# Pairing strands with an acyltransferase

A protein strand poses a chemical problem in two parts. Its backbone offers hydrogen bonds that require a well-aligned partner, while its side chains, some oily and some charged, each need a suitable neighbor. The site here, on an acyltransferase from Eubacteriales, consists of strands and their adjoining loops.

The target sequence: MTFEGKAKIGSACRIICNSNGNIIFGDGVNITGRTSVISDNKISIGAKSLISWDCLLMDTDFHKVVDKNESVNERKNIVLDEHVWIGCRATILGGTQIPENSVVAAGSVLTKAFSEKGLLLGANNKVLKTDIFWKM

The starting design, a 63-residue minibinder: MRLILEIDVAPGDFVVIEKRKEGDKTVLRVYRNDSDEPDEVVLDPDGRPVRLTSSGAVRIREE

A model of the two together, with the target as the first chain:
């Protein structure tokens, strides 16, 4: 795991880096508390991002989902760009990319990559607003 | 083997963690709240603790 600057991490957080995992904390990242970051591939948290209470960032399911021919769940990254705000109780799963200045609504479950900056994202990968900005 | 870091401070408290290179070793500096005197955890080249001594604010274990 890598710290690109200083990361502020609150009480009861757990950071788990499995044998194939890597976690990168950008400078000025703030994880408020009771949040788990669990990697078996790659989780990148961009600079100045804020992760609220009771979140889960997990880039692996730990077990294969198998159909008739081969596994259907593959390893994927989690990427939070710079200045991303993750609302409390959010679940960020593998394949998720959240663009700069975006906000994830509390209680959301995200699995998709987004490319446009300044999104308000809701549950089930829903885009609630565009062209937003948030302040600490 | 997996590396597990647990932030073991009272509710409302926090740590600030930074990584530094010191020769051939990597060191995590762990600051409690607004302290400017960090605890230090020495890591080997693979990112594992060289000693079992963790910071009092951060518990580190392998499984």
């Amino acid at each position: 795991m890598t710290f690109e600057g200083k990361a502020k991490i609150g009480s009861a957080c757990r950071i788990i880096c499995n044998s194939n995992g890597n976690i990168i904390f950008g400078d000025g990242v703030n994880i408020t508390g009771r949040t788990s970051v669990i990697s078996d591939n790659k989780i990148s948290i961009g600079a100045k991002s804020l992760i609220s209470w009771d979140c889960l960032l997990m880039d692996t399911d730990f077990h294969k989902v198998v159909d008739k021919n081969e596994s259907v769940n593959e390893r994927k990254n989690i990427v939070l760009d710079e200045h991303v705000w993750i609302g409390c109780r959010a679940t960020i799963l593998g394949g998720t990319q959240i663009p700069e200045n975006s906000v994830v609504a509390a209680g959301s479950v995200l699995t998709k990559a987004f490319s446009e900056k300044g999104l308000l994202l809701g549950a089930n990968n829903k885009v609630l607003k565009t062209d937003i900005f948030w302040k600490m | 083997m997996r590396l597990i870091l647990e932030i073991d401070v009272a509710p409302g408290d926090f740590v600030v963690i930074e990584k530094r290179k010191e020769g051939d070793k990597t060191v995590l500096r762990v600051y409690r709240n607004d302290s400017d005197e960090p605890d230090e955890v020495v890591l080997d080249p693979d990112g594992r603790p060289v000693r079992l001594t963790s910071s009092g604010a951060v518990r580190i274990r392998e499984e």

Every structure and outcome below is computed, and none rests on a binding measurement.

At the outset, the binder's first strand pairs with the target from Ala12 to Cys17, and its second pairs with target Ala7 and Ile9. All mutations are in the binder, and each variant is built on, and compared with, the best design so far.

## The two strands and the loop between them

What happens when p.Ile4Met, p.Ile17Leu, p.Lys19Arg and p.Leu28Phe arrive together? The variant is a poorer predicted binder. Met4 still rests against target Ile16, and the other new residues all meet target Phe3, as their predecessors do. Arg19 even adds a hydrogen bond to the backbone of target Met1. These contacts do not explain the setback, and no single mutation can be blamed.

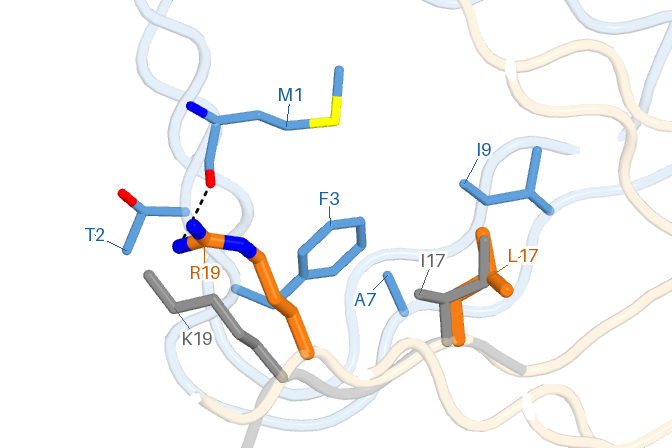
Binder mutations p.Ile17Leu and p.Lys19Arg near target Met1, Phe3 and Ala7, with old side chains in gray, new ones in orange and target residues in blue. Throughout, dashed lines are the polar contacts of just the one model drawn; the description keeps to bonds found in a majority of the models.

How does the combination of p.Asp13Ser, p.Val16Ile, p.Ile17Val and p.Lys19Leu fare? It comes out behind in the prediction. The backbone hydrogen bonds at positions 13 and 17 survive, Ile16 extends to target Lys8, and Leu19 reaches target Thr2. However, the unchanged binder Val15 loses its nonpolar contact with target Ile9, which may outweigh those additions.

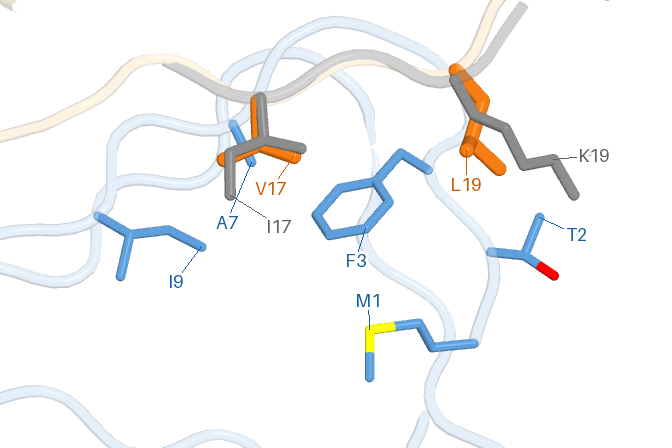
Mutations p.Ile17Val and p.Lys19Leu beside target Thr2, Phe3 and Ala7.

And p.Ile4Trp with p.Gly12Gln, p.Asp13Leu and p.Lys19Val? This variant ranks far lower. The parent touches target Ile16, Ser11 and Phe3 through these positions, but the variant cannot be placed reliably on the target at all. A bulky tryptophan or an altered loop could be responsible, though the mutations cannot be separated.

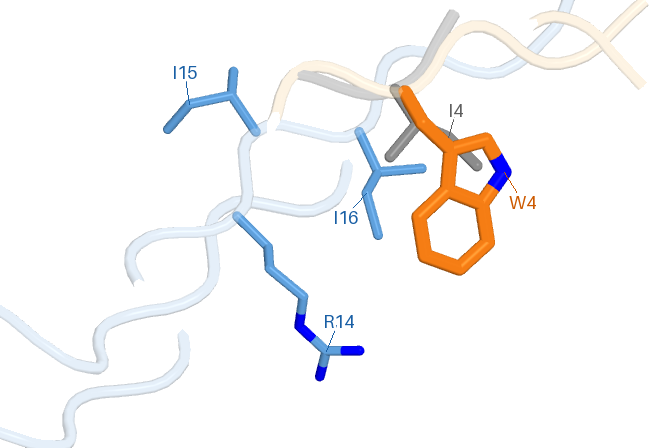
Mutation p.Ile4Trp near target Arg14, Ile15 and Ile16.

What does p.Glu6Asn do on the first strand? The prediction is essentially unchanged, and Glu6 stays. In this model the glutamate only grazes target Cys13 and Arg14, whereas asparagine hydrogen-bonds to Arg14. A neutral polar group seems an adequate substitute for the acid.

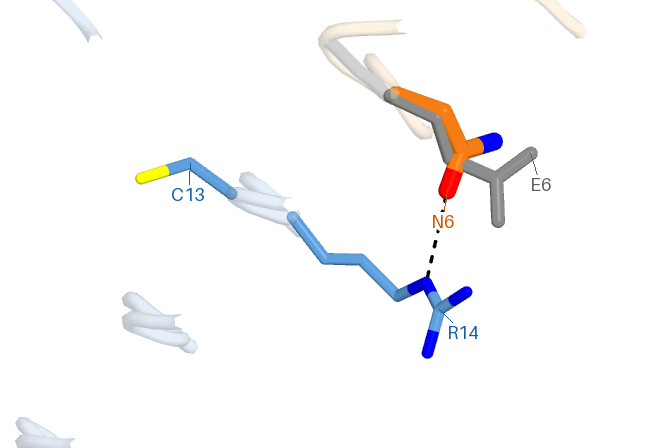
Mutation p.Glu6Asn beside target Cys13 and Arg14.

What about p.Ile17Val alone, on the second strand? The predicted effect is negative. Valine keeps the backbone hydrogen bond to target Ala7 and still touches target Phe3, while binder Lys19 loses its contact with that ring. One carbon smaller than isoleucine, valine may fill the space beside Phe3 less well.

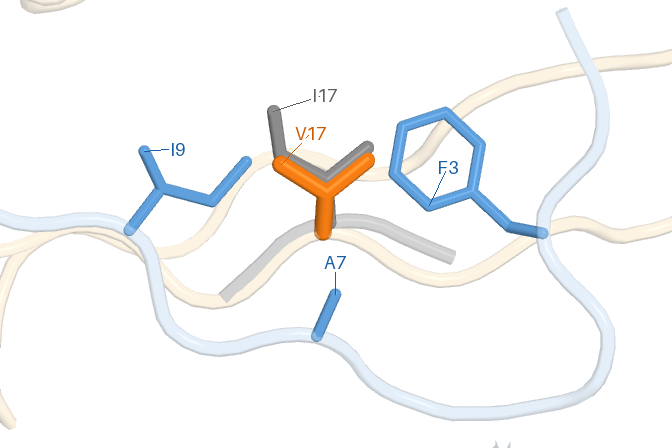
Mutation p.Ile17Val with target Phe3, Ala7 and Ile9.

How does the connecting loop respond to p.Asp13Ser by itself? The result is expected to be a weaker binder. Serine preserves the backbone hydrogen bond to target Ser11, but binder Val15 again loses touch with target Ile9, just as in the earlier combination containing this mutation. Aspartate may help shape the loop so that the following strand sits snugly.

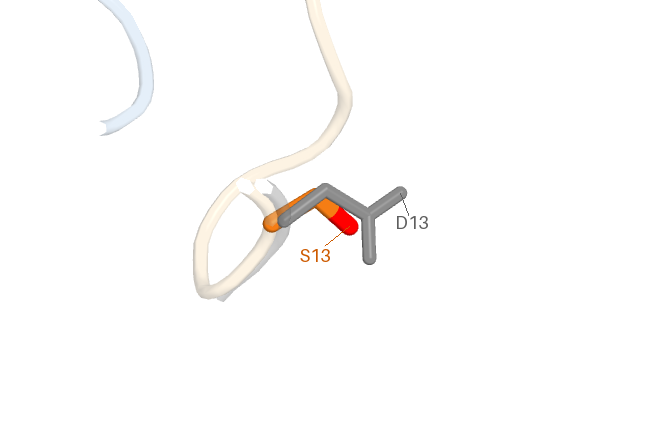
Mutation p.Asp13Ser, with no target residue near enough to be drawn.

## Along the first strand

What comes of p.Leu5Met? The variant ranks higher and becomes the best design so far. Like leucine, methionine lies against target Met1 and Ile15 and forms a backbone hydrogen bond with Ile15. Its longer, flexible side chain may fit these nonpolar neighbors more comfortably. Elsewhere, binder Met1 gains a backbone hydrogen bond to target Ser19, while binder Lys19 loses its packing against target Phe3.

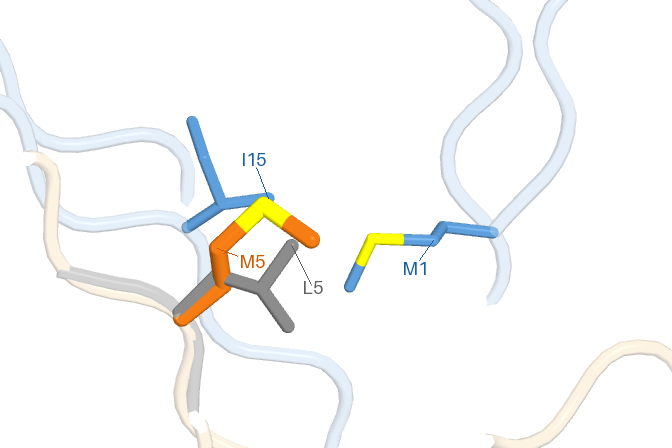
Mutation p.Leu5Met next to target Met1 and Ile15.

With Met5 in place, what follows from p.Arg2Lys, p.Leu3Gln, p.Gly12Ile and p.Arg48Leu? The design falls far behind in the prediction. Arg2 lies against target Asn18 and Leu3 pairs with target Cys17, but Lys2 merely brushes target Ser19 and Asn20, and the other new residues make no lasting contact.

The whole binder shifts: the backbone hydrogen bond to target Ile15 passes from binder Met5 to Ile7, and binder Ile4 leaves target Ile16. The strand appears to have slipped out of register, though the responsible mutation is unknown.

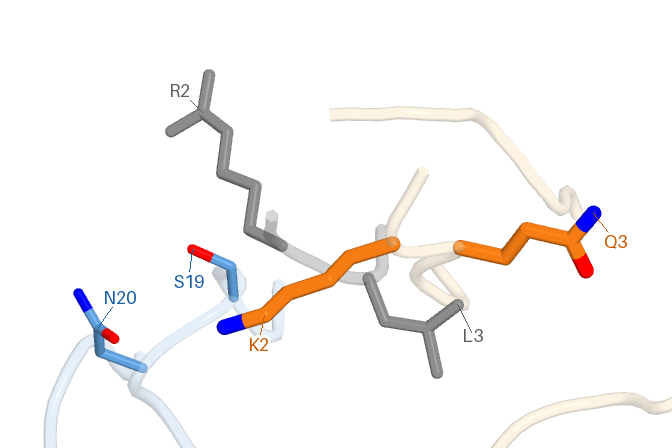
Mutations p.Arg2Lys and p.Leu3Gln near target Ser19 and Asn20, with the old binder laid onto the new pose.

Where does p.Glu6Trp leave the design? It is a poorer predicted binder. In the model of the best design so far, Glu6 forms a salt bridge with target Arg14. Tryptophan leans against target Ala12 and Arg14 but gives up that pairing. Since asparagine is tolerated here, the likely preference is for a modestly sized polar partner for the arginine, whether charged or not.

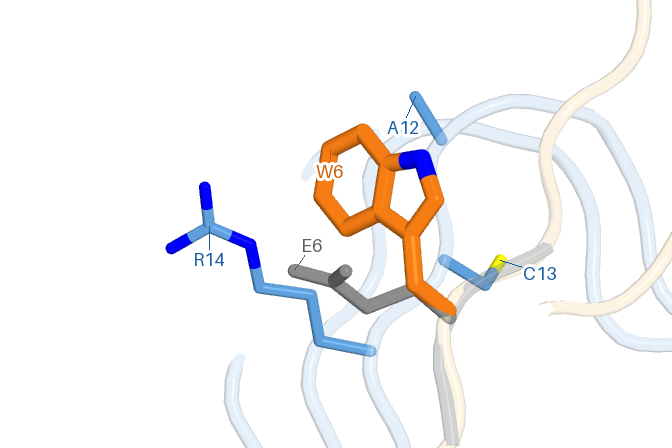
Mutation p.Glu6Trp with target Ala12, Cys13 and Arg14.

## Around the target's N-terminal segment

What is the effect of p.Lys19Pro on the second strand? The variant is expected to be a stronger binder, and it is carried forward. Lysine only skims target Thr2, Phe3 and Gly5, while proline's compact ring settles against Phe3 and Gly5. Binder Gly47 also gains a backbone hydrogen bond with target Met1, although binder Val16 loses contact with target Lys8. Proline often disrupts strands, but here its rigid, nonpolar shape seems to suit the target's loop.

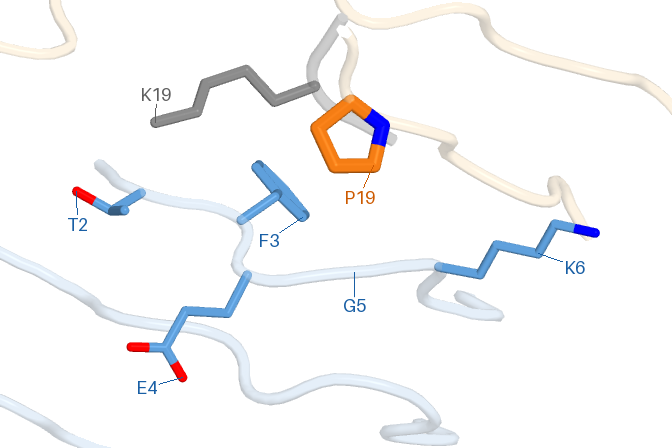
Mutation p.Lys19Pro alongside the target segment from Thr2 to Lys6.

How do p.Met1Ser, p.Glu6Asp, p.Phe14Tyr and p.Arg32Glu work as a set? They come out ahead in the prediction, and all four are kept. Asp6 maintains the salt bridge to target Arg14, which binder Ile4 now touches too, and Tyr14 lies along target Lys8 as phenylalanine does. Ser1 loses the backbone hydrogen bond to target Ser19, and position 32 has no stable target contact before or after. The shorter acid might draw Arg14 closer, but no mutation can take individual credit.

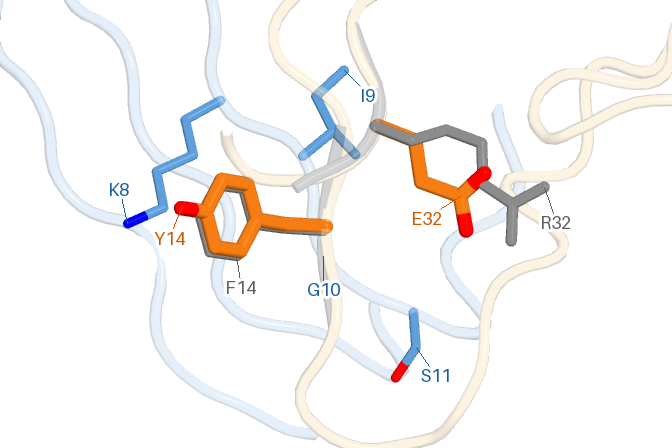
Mutations p.Phe14Tyr and p.Arg32Glu, with the target segment from Lys8 to Ser11.

What does p.Gly47Asp do in the loop facing the target's N-terminus? It ranks lower. Glycine's backbone-to-backbone hydrogen bond with target Met1 gives way to a different bond, from aspartate to the Met1 backbone, plus some packing. Binder Ser1, Leu3 and Val16 gain contacts as well, so the loss has no obvious explanation at the interface. Perhaps the loop needs a backbone shape that glycine adopts more easily.

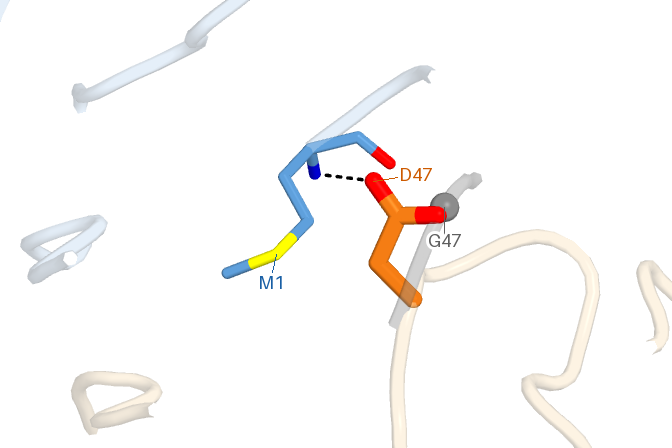
Mutation p.Gly47Asp beside target Met1.

Does p.Glu18Met change anything on the second strand? The predicted effect is neutral, so Glu18 remains. Both side chains rest against target Lys6, which binder Val16 also touches in the variant. Glutamate makes no salt bridge here, so its charge may contribute little.

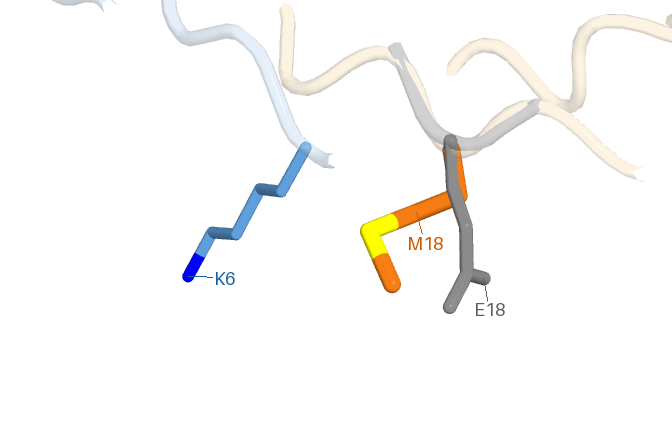
Mutation p.Glu18Met beside target Lys6.

And p.Asp46Gln, next door to binder Gly47? It ranks about level and is not adopted. Aspartate and glutamine both make only glancing contact with target Met1, which probably leaves little to gain or lose.

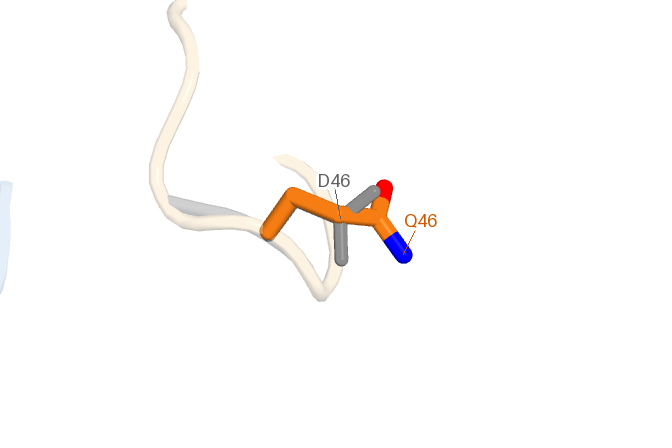
Mutation p.Asp46Gln, with no target residue within drawing range.

## Opposite target Ala7 to Ile9

What does p.Val16Thr bring? The prediction hardly moves, and Val16 stays. Threonine has much the same shape as valine, with a hydroxyl replacing a methyl, and both sit at the fringe of target Ala7 and Lys8. This position appears to tolerate some polarity.

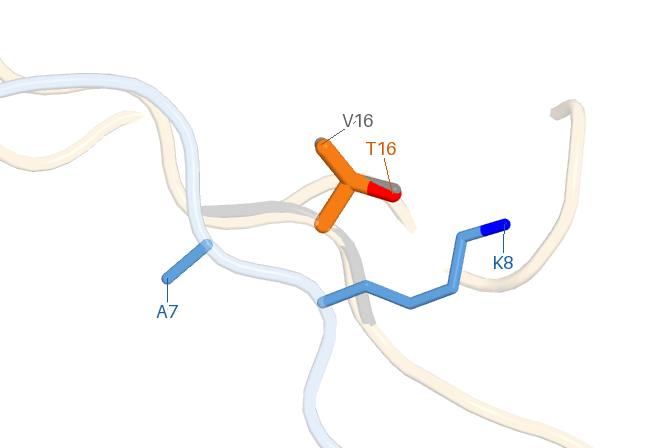
Mutation p.Val16Thr near target Ala7 and Lys8.

What happens with p.Ile7Phe, p.Val15Trp, p.Ile17Asp and p.Pro19Glu together? The variant is a far poorer predicted binder, and no dependable binding arrangement emerges. In the parent, Ile7 and Val15 meet target Ile9, while Ile17 and Pro19 meet target Phe3. Large rings may crowd the first patch, and acids may be costly to bury at the second, but their separate effects are unknown.

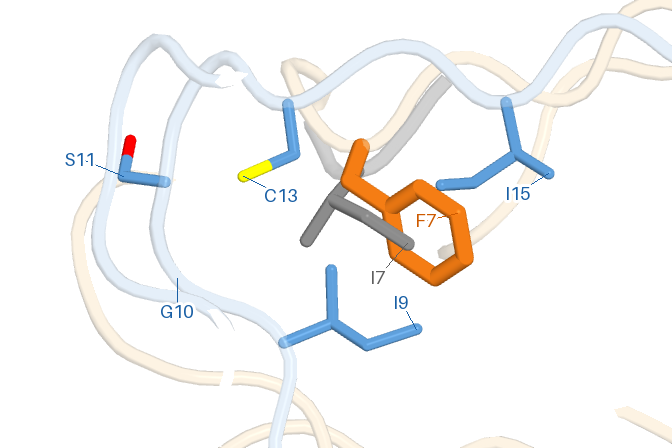
Mutation p.Ile7Phe near target Ile9, Cys13 and Ile15.

What about p.Val15Asn on its own? The predicted effect is strongly negative. Asparagine retains the backbone hydrogen bond with target Ile9 but loses valine's side-chain contact with it. A polar amide is a poor match for isoleucine, and asparagine is also less suited to strands, so both packing and strand stability may suffer.

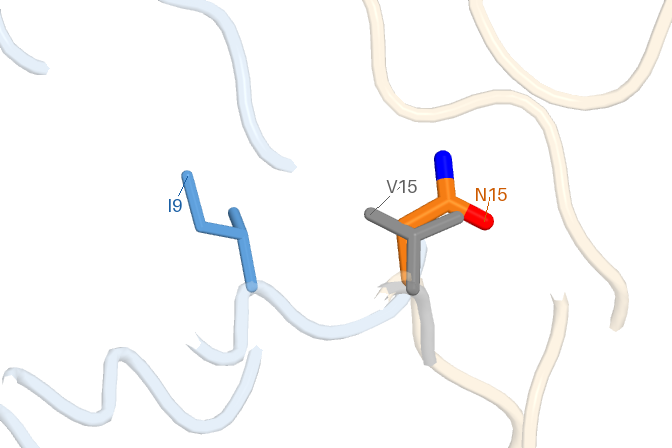
Mutation p.Val15Asn beside target Ile9.

## What this target wants

The best design overall carries p.Met1Ser, p.Leu5Met, p.Glu6Asp, p.Phe14Tyr, p.Lys19Pro and p.Arg32Glu. It ranks far above the starting design, and its interface is predicted with confidence.

Its sequence: SRLIMDIDVAPGDYVVIEPRKEGDKTVLRVYENDSDEPDEVVLDPDGRPVRLTSSGAVRIREE

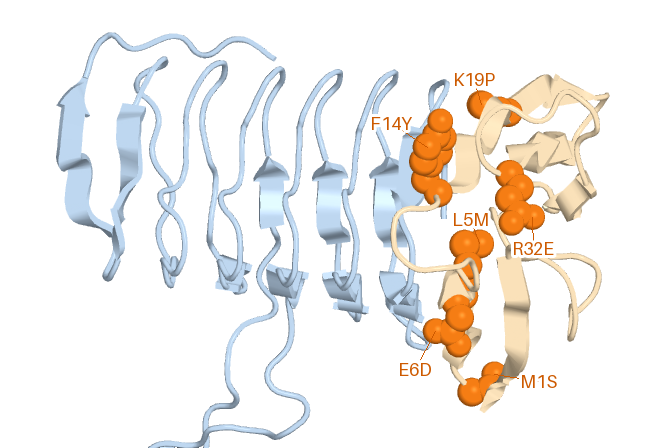
The final complex, with the target in pale blue, the binder in pale orange and side chains that differ from the start as orange spheres.

The predictions favor two strands held in register, with backbone hydrogen bonds from binder positions 3, 5 and 7 on one side and 13, 15 and 17 on the other. Fitted nonpolar side chains accompany them: Met5 against target Met1 and Ile15, Ile7 and Val15 against target Ile9, and Ile17, Pro19 and Leu28 around target Phe3.

At the margins, the models prefer a polar or acidic residue at binder position 6 facing target Arg14, and they favor keeping Asp13 and Gly47 in the binder's loops. An aromatic residue at binder position 14 lies along target Lys8 in both the starting and final designs. Positions 16, 18 and 46 accept the single substitutions tried there.

The predictions argue against trimming binder Ile17 to valine, placing tryptophan at position 6, or making changes that shift the strand pairing. Above all, they favor keeping position 15 nonpolar, because its backbone hydrogen bond alone does not appear to be enough.